Mutating a minibinder against Sigma-70 region 2

The binder covered a helical surface of Sigma-70 region 2 from Leptospira ellinghausenii, where small alanines lay among larger hydrophobic side chains and a few polar and basic ones.

Target sequence: MYSALLLLESSSLIHLNRIYAIYKAYGNEEALRELGMLDFPKSCYYFSLLGELYSKLDPMKSKEYYTQAISYVTSPHEINSIQNRMKKLL

Starting binder, 90 residues: MKPKDRKKVLKILKKIVKAIKDFKKTKDTKAFGKVIIEMHDLMEEVDAPPELAELFSQLLPLVQDFLMDGGNDDNAKKIFKKINEILKEL

Predicted complex (target, then binder):
């Protein structure tokens, strides 16, 4: 069933996108709690979100998470995008 | 799809349009984030036909990009175009 694999990937990304909205609406503590309630696949987006959530709480941990996000990227263009996000936060 | 679900979809689309206009004036990321959360919750609640569900799945990242990019006009145009496509399928 082709859609089962696609639904799993879409569901994970949809949940991470929702957690980003929670971060903007209610703050990083609420977003971190929501992020911890599910076991998300490690991905560029997952680690980029963690990087953003820690940017004010623990800038060193934030830098570590953004570095991990880069390790999951396979395209130079995506790496540049993440590096630009790191610059905007710092 | 149920008539009550169609009304809910129309209502959230109107809220998204208003949130974009308000964000251009206020830059209120909290208020905008709450609208995105409401959109996510609606997508889990309604039993939409496949064509409509696909259009919503395309709308969601556009709305998120608008928030992440600080209210870019090009992103707003993409959102309004997608909303019009959804309205045609209602």
């Amino acid at each position: 069933m082709y859609s089962a694999l696609l639904l799993l990937e879409s569901s994970s990304l949809i949940h991470l996108n929702r957690i980003y909205a929670i971060y903007k609406a209610y703050g990083n503590e609420e977003a971190l709690r929501e992020l911890g309630m599910l076991d998300f696949p490690k991905s560029c987006y997952y680690f980029s979100l963690l990087g953003e959530l820690y940017s004010k709480l623990d800038p060193m941990k934030s830098k570590e998470y953004y570095t991990q996000a880069i390790s999951y990227v396979t395209s130079p263009h995506e790496i540049n995008s993440i590096q630009n996000r790191m610059k905007k936060l710092l | 799809m149920k008539p009550k679900d169609r009304k809910k979809v129309l209502k959230i689309l109107k809220k998204i349009v208003k949130a974009i206009k308000d964000f251009k004036k206020t830059k209120d990321t909290k208020a905008f984030g709450k609208v995105i959360i409401e959109m996510h919750d609606l997508m889990e609640e309604v039993d939409a036909p496949p064509e409509l569900a696909e259009l919503f799945s395309q709308l969601l990242p556009l709305v998120q990009d608008f928030l992440m990019d600080g209210g870019n006009d090009d992103n707003a145009k993409k959102i309004f175009k997608k909303i019009n496509e959804i309205l045609k399928e209602l």

The binder's helix 2 set K30 against target A25, K34 against Y26, I36 against A21, and I37 against A21, I22 and Y26. Further along, H40 lay on target I14, N17 and R18, and D41 formed a salt bridge with R18. From helix 3, Q64, L67 and M68 surrounded target Y20.

All structures and outcomes here were computed, and none was measured experimentally. Each mutant was built on, and compared with, the best design so far, called the working design.

1. G33→D replaced a helix 2 glycine that only grazed target A21 and A25. The mutant was a far poorer predicted binder and could not be placed on the target with confidence. A carboxylate facing two alanine methyl groups would probably be cramped and lack a polar partner.

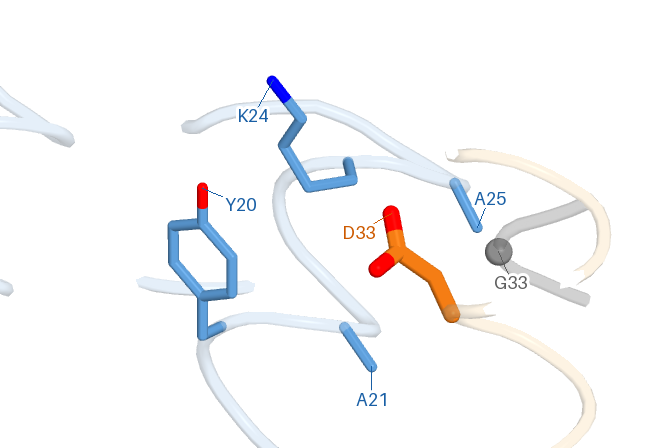
G33→D near target Y20, A21, K24 and A25, with the old side chain gray, the new one orange and target residues blue, as in all close-ups. In every panel, a dashed line is a polar contact in that particular model; the text goes by what most predictions agree on, which may be fewer bonds.

2. D47→L, in a loop, came with D73→E, in helix 4; neither aspartate had a lasting target contact. The pair ranked higher and became the working design. The binder shifted, L47 settled against target S3, and binder Q64 gained a hydrogen bond to the target's N17 backbone. E73 stayed clear of the target, making the leucine the likelier contributor, though it was never tested alone.

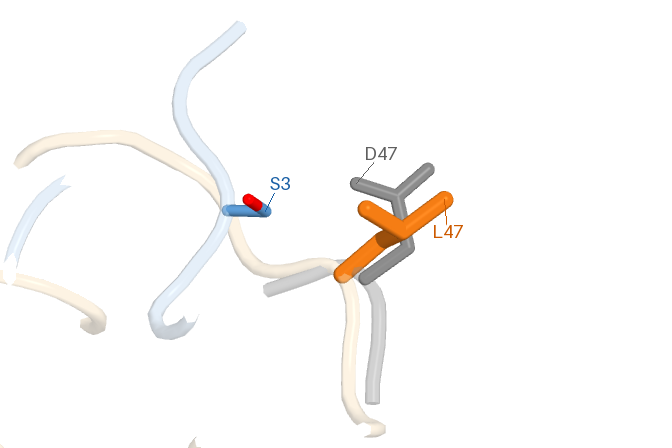
D47→L beside target S3, with the old binder laid onto the new pose.

3. H40→F and E44→G altered two helix 2 residues, the histidine lying on target I14, N17 and R18 and the glutamate now on target L5. Together they were predicted to be strongly deleterious, and no reliable pose emerged. Phenylalanine lacks histidine's polar nitrogens, while glycine removes a side chain and tends to loosen a helix, so either could have contributed.

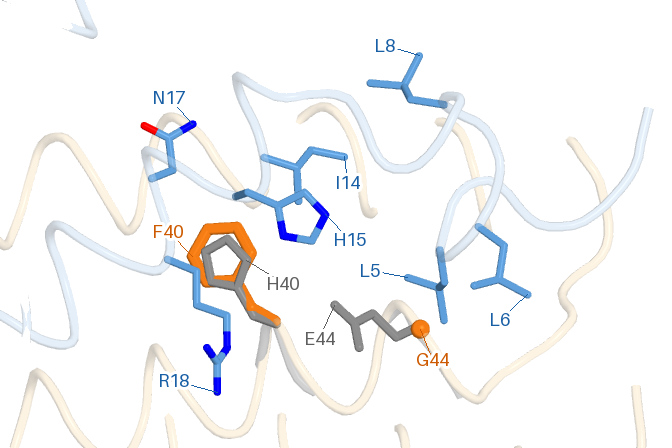
H40→F and E44→G with target L5, I14, N17 and R18.

4. E54→D and S57→E changed two helix 3 residues that just brushed target L7. The combination was predicted to be neutral and was not kept. Neither new side chain held a target contact, suggesting that the original light touches had mattered little.

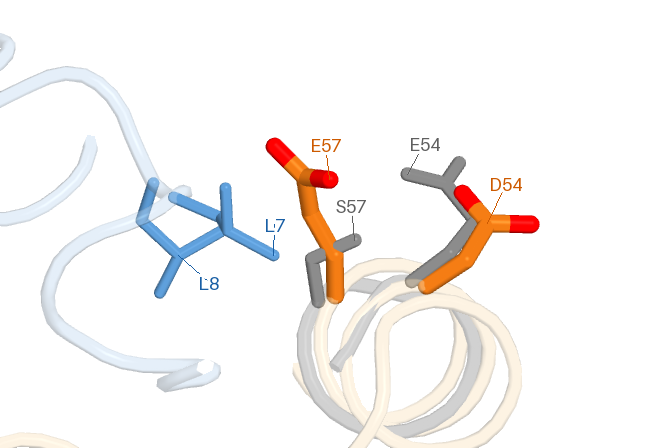
S57→E and E54→D near target L7 and L8.

5. K34→W and E44→V put hydrophobic side chains into helix 2, where the lysine had rested on target Y26 and the glutamate on L5. This mutant ranked far lower, with no dependable pose. The bulky indole may not have fitted beside the tyrosine, or the β-branched valine may have suited the helix poorly.

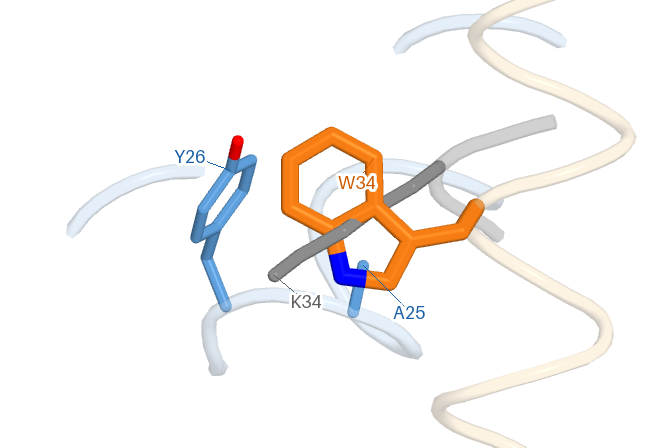
K34→W beside target A25 and Y26.

6. D41→L replaced the helix 2 aspartate that paired with target R18. The result was a poorer predicted binder whose position on the target was uncertain. Leucine is close to aspartate in shape but has no charge to offer arginine, so the lost salt bridge was the likely cause.

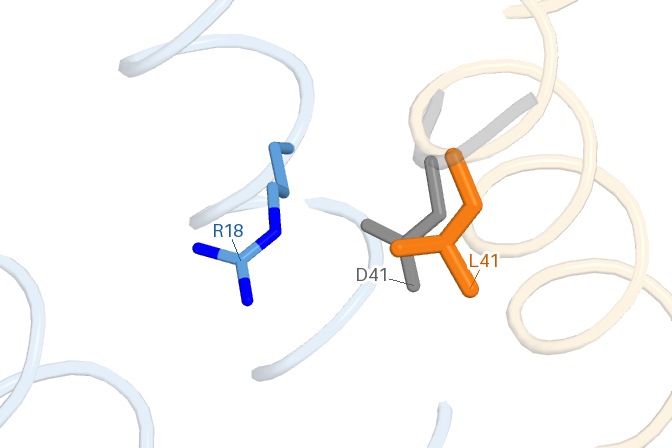
D41→L opposite target R18.

7. I37→D and M68→E introduced acids where the isoleucine had covered target A21, I22 and Y26 and the methionine had leaned on Y20. The mutant ranked much lower, and no binding arrangement was convincing. Carboxylates are costly to desolvate against nonpolar surfaces, which could have hurt at either position.

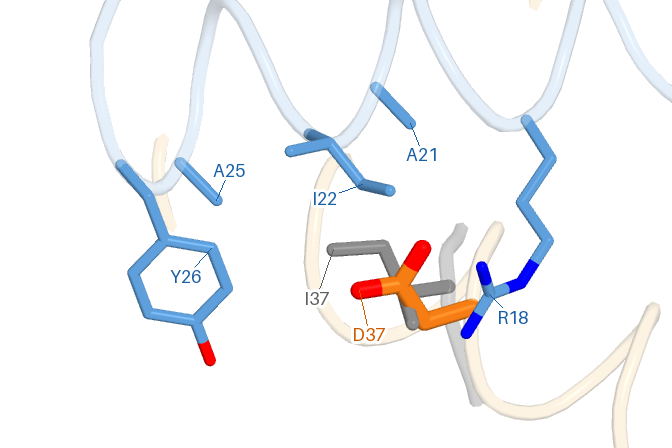
I37→D near target A21, I22 and Y26, with the mutant laid onto the earlier design's pose.

8. G33→M enlarged the glycine facing target A21 and A25, and A48→L enlarged a loop alanine whose backbone hydrogen-bonded to that of target Y2. The prediction was strongly deleterious, without a trustworthy pose. Taken with the aspartate mutant, this suggested little room at binder position 33, although a disturbed loop was also possible.

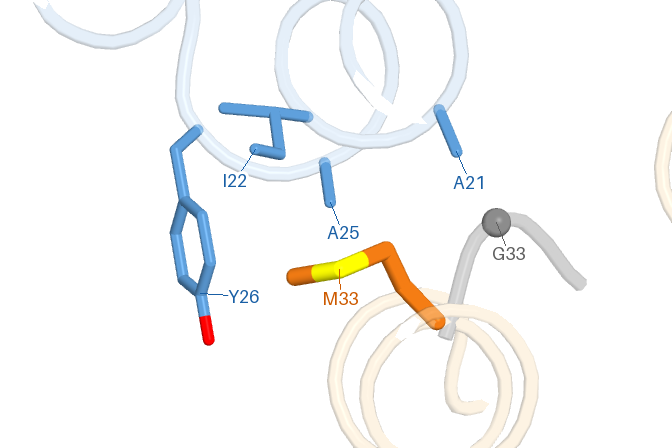
G33→M facing target A21, I22, A25 and Y26.

9. H40→F was made alone, at the site contacting target I14, N17 and R18. It gave a poorer predicted binder. The new ring reached the same three residues, but binder Q64 exchanged its hydrogen bond to the target's N17 backbone for one to Y45. Histidine probably suited these partly polar neighbors better. The drop was smaller than in mutant 3, implying that E44→G had added to the damage there.

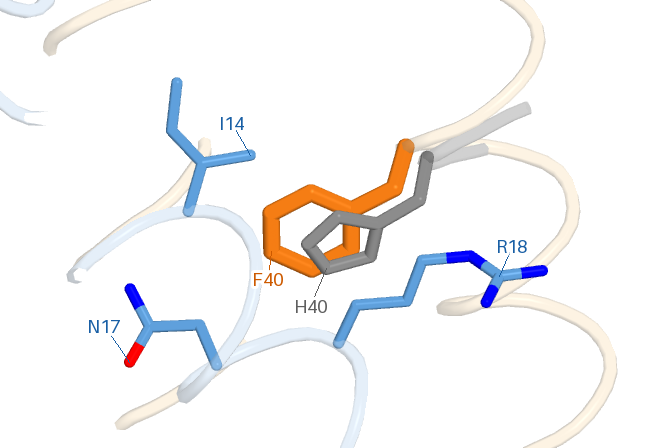
H40→F against target I14, N17 and R18.

10. E44→M and M68→V changed the side chains resting on target L5 and Y20, respectively. The pair ranked far lower and yielded no credible pose. Valine may have been too short to reach the tyrosine. However, all three mutants lacking binder E44 had fared very badly, hinting that the glutamate mattered, although each carried a second mutation.

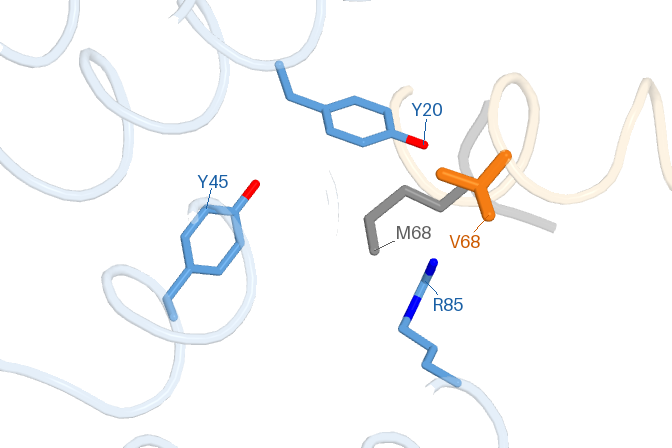
M68→V near target Y20, Y45 and R85.

11. Q64→N shortened a helix 3 amide that lay against target N17 and hydrogen-bonded to its backbone. This was predicted to be beneficial, and the mutant became the working design. N64 preserved both interactions and added a hydrogen bond to target Y45. Being one methylene shorter apparently let the amide reach both partners at once.

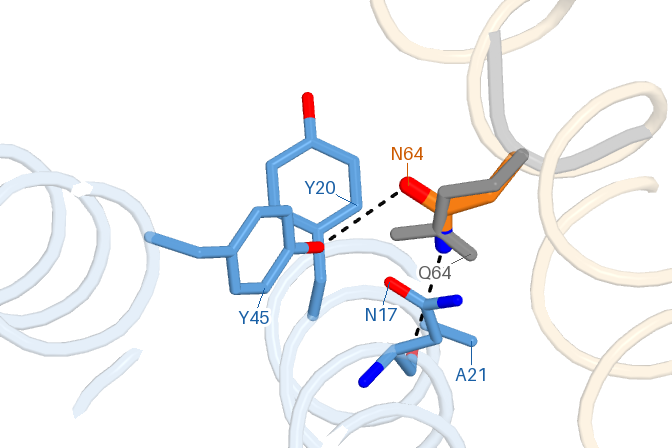
Q64→N among target N17, Y20, A21 and Y45.

12. G33→A added a methyl group opposite target A21 and A25, while I37→V removed one from the side chain covering A21, I22 and Y26. The mutant was a better predicted binder, and both mutations were carried forward. A33 met target K24 and A25, V37 retained the isoleucine's partners, and binder L67 reached target A21, though N64 lost its hydrogen bond to the N17 backbone. The two small changes may together have let the helices nest more snugly.

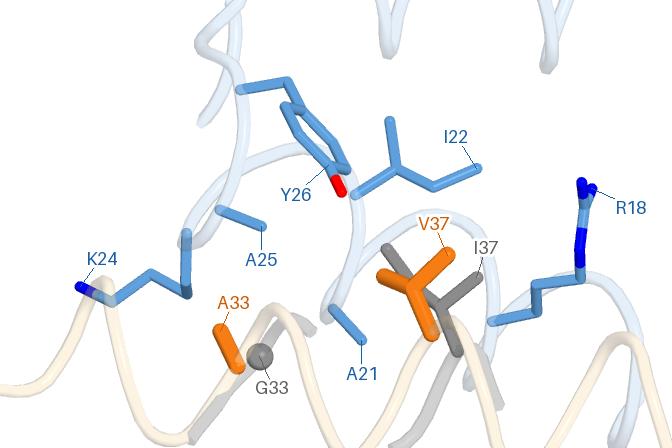
I37→V and G33→A against target A21, I22, K24, A25 and Y26.

13. D41→I again replaced the aspartate bridging to target R18. The mutant ranked lower, and I41 made no persistent target contact. With two hydrophobic replacements now giving similar outcomes, the negative charge appeared to be what this position supplied.

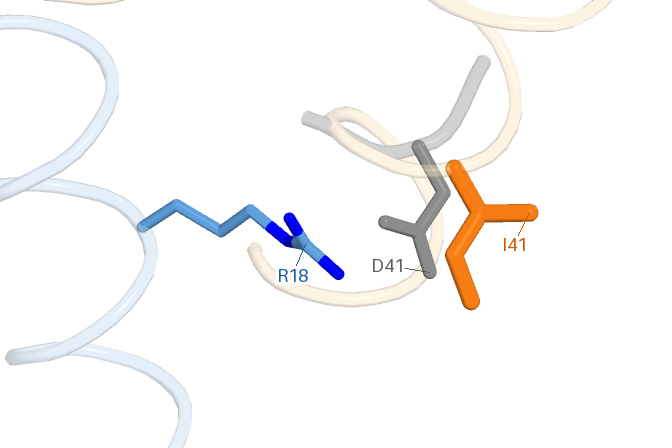
D41→I opposite target R18.

14. L60→W and M68→F placed aromatic rings on helix 3, where the leucine had touched target I14 and the methionine Y20. The mutant ranked higher and became the working design. In a shifted pose, W60 spanned target I14 and N17, while F68 lay among E52, R85, K88 and L89. Binder S57 reached target I14, P61 met N17, and N64 regained its hydrogen bond to the N17 backbone. Packing was lost between binder K30 and target A25, V37 and Y26, and N64 and N17. The broader helix 3 footprint probably outweighed these losses, but neither ring could be credited separately.

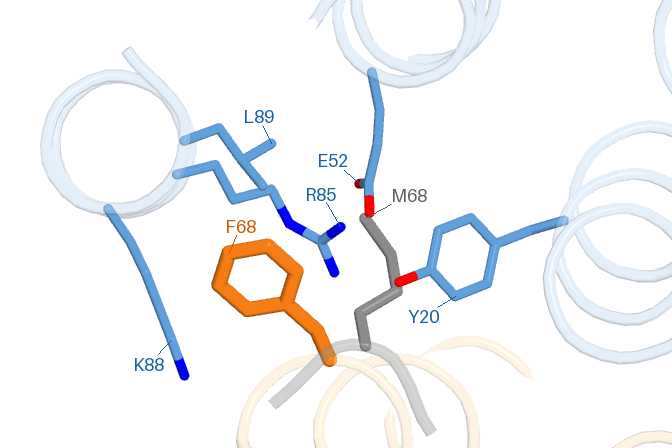
M68→F with target Y20, E52, R85, K88 and L89, the old binder laid onto the new pose.

15. A33→G removed the methyl group touching target K24 and A25, and N84→K changed a helix 4 residue with no stable target contact. The mutant ranked about level with the working design, which was retained. G33 only skimmed target A21 and A25, and K84 remained out of contact. Smallness therefore seemed more important at position 33 than the methyl group itself.

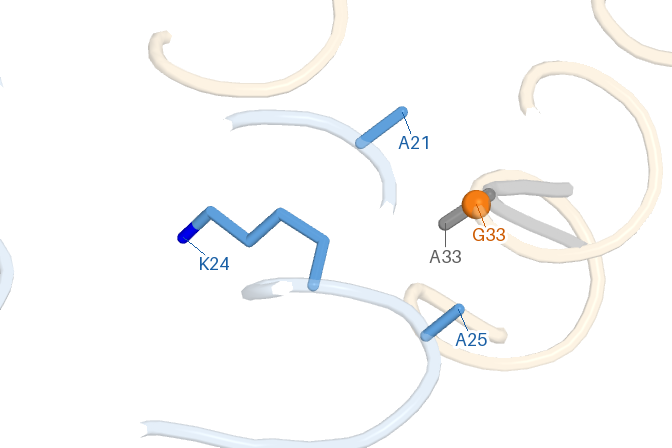
A33→G facing target A21, K24 and A25.

16. S57→T added a methyl group to the helix 3 serine lying on target I14. The change was predicted to be neutral, so serine stayed. T57 touched target S10 and L13 instead, apparently trading one modest contact for others of similar value.

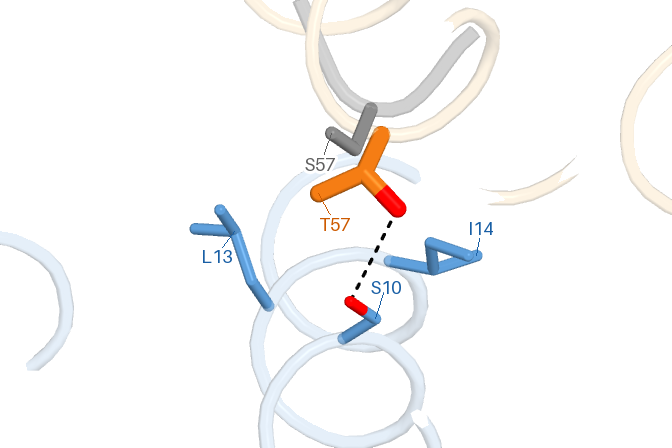
S57→T near target S10, L13 and I14.

17. F68→Y added a hydroxyl to the ring lying among target E52, R85, K88 and L89, and D69→A removed the neighboring acid that bridged to K88. The pair was predicted to be deleterious. Y68 touched only target Y20 and R85, A69 lost contact, and binder D65 gave up its salt bridge to R85. Binder N64 gained packing on target N17 but traded a hydrogen bond with it for one to Y45. Losing two salt bridges and the ring's seat plausibly explained the drop, though the mutations were not separated.

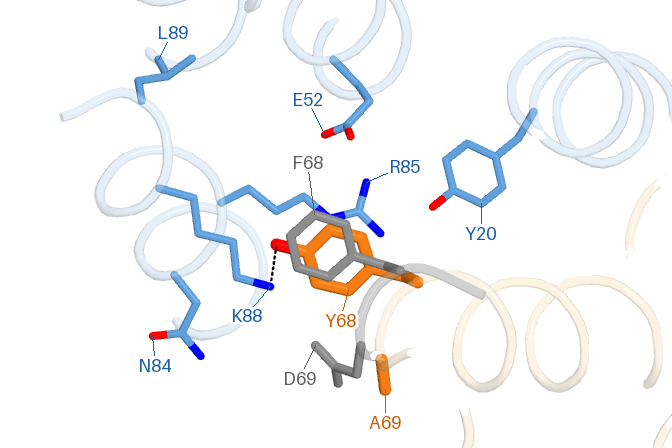
F68→Y and D69→A with target Y20, E52, R85, K88 and L89.

The best design overall was mutant 14, carrying G33→A, I37→V, D47→L, L60→W, Q64→N, M68→F and D73→E. It was a far better predicted binder than the starting design, with a confidently modelled interface.

Final sequence: MKPKDRKKVLKILKKIVKAIKDFKKTKDTKAFAKVIVEMHDLMEEVLAPPELAELFSQLWPLVNDFLFDGGNEDNAKKIFKKINEILKEL

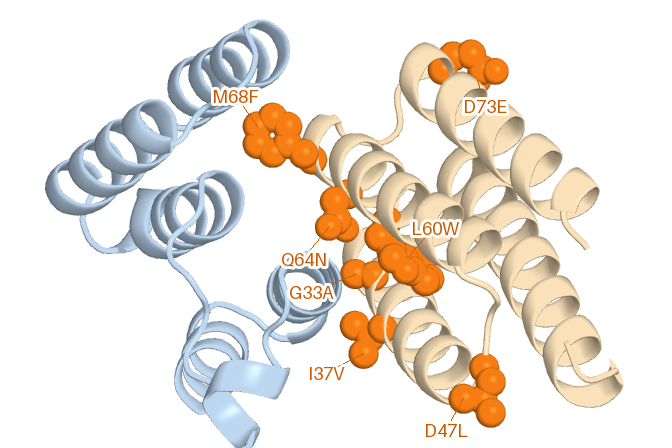
The final complex, with the target pale blue, the binder pale orange and side chains that differ from the start as orange spheres.

For this target, the predictions favored a binder that grips with two helices. On helix 2, they favored glycine or alanine at position 33 opposite target A25, aliphatic side chains at 36 and 37 over A21 and I22, histidine at 40 beside N17 and R18, and aspartate at 41 to pair with R18.

On helix 3, they favored a short amide at 64 hydrogen-bonding to target N17, with binder L67 covering Y20 and K24. Tryptophan at 60, over target I14 and N17, and phenylalanine at 68, against R85, K88 and L89, were favored as a pair. The best model also had acids at 65 and 69 bridging to target R85 and K88, whereas position 57 tolerated some variation.

The predictions argued against aspartate at binder position 33, phenylalanine at 40 and hydrophobic residues at 41. On evidence from double mutants alone, they also discouraged bulk at 33 or 34, acids at 37 or 68, replacing E44, and combining tyrosine at 68 with loss of the acid at 69.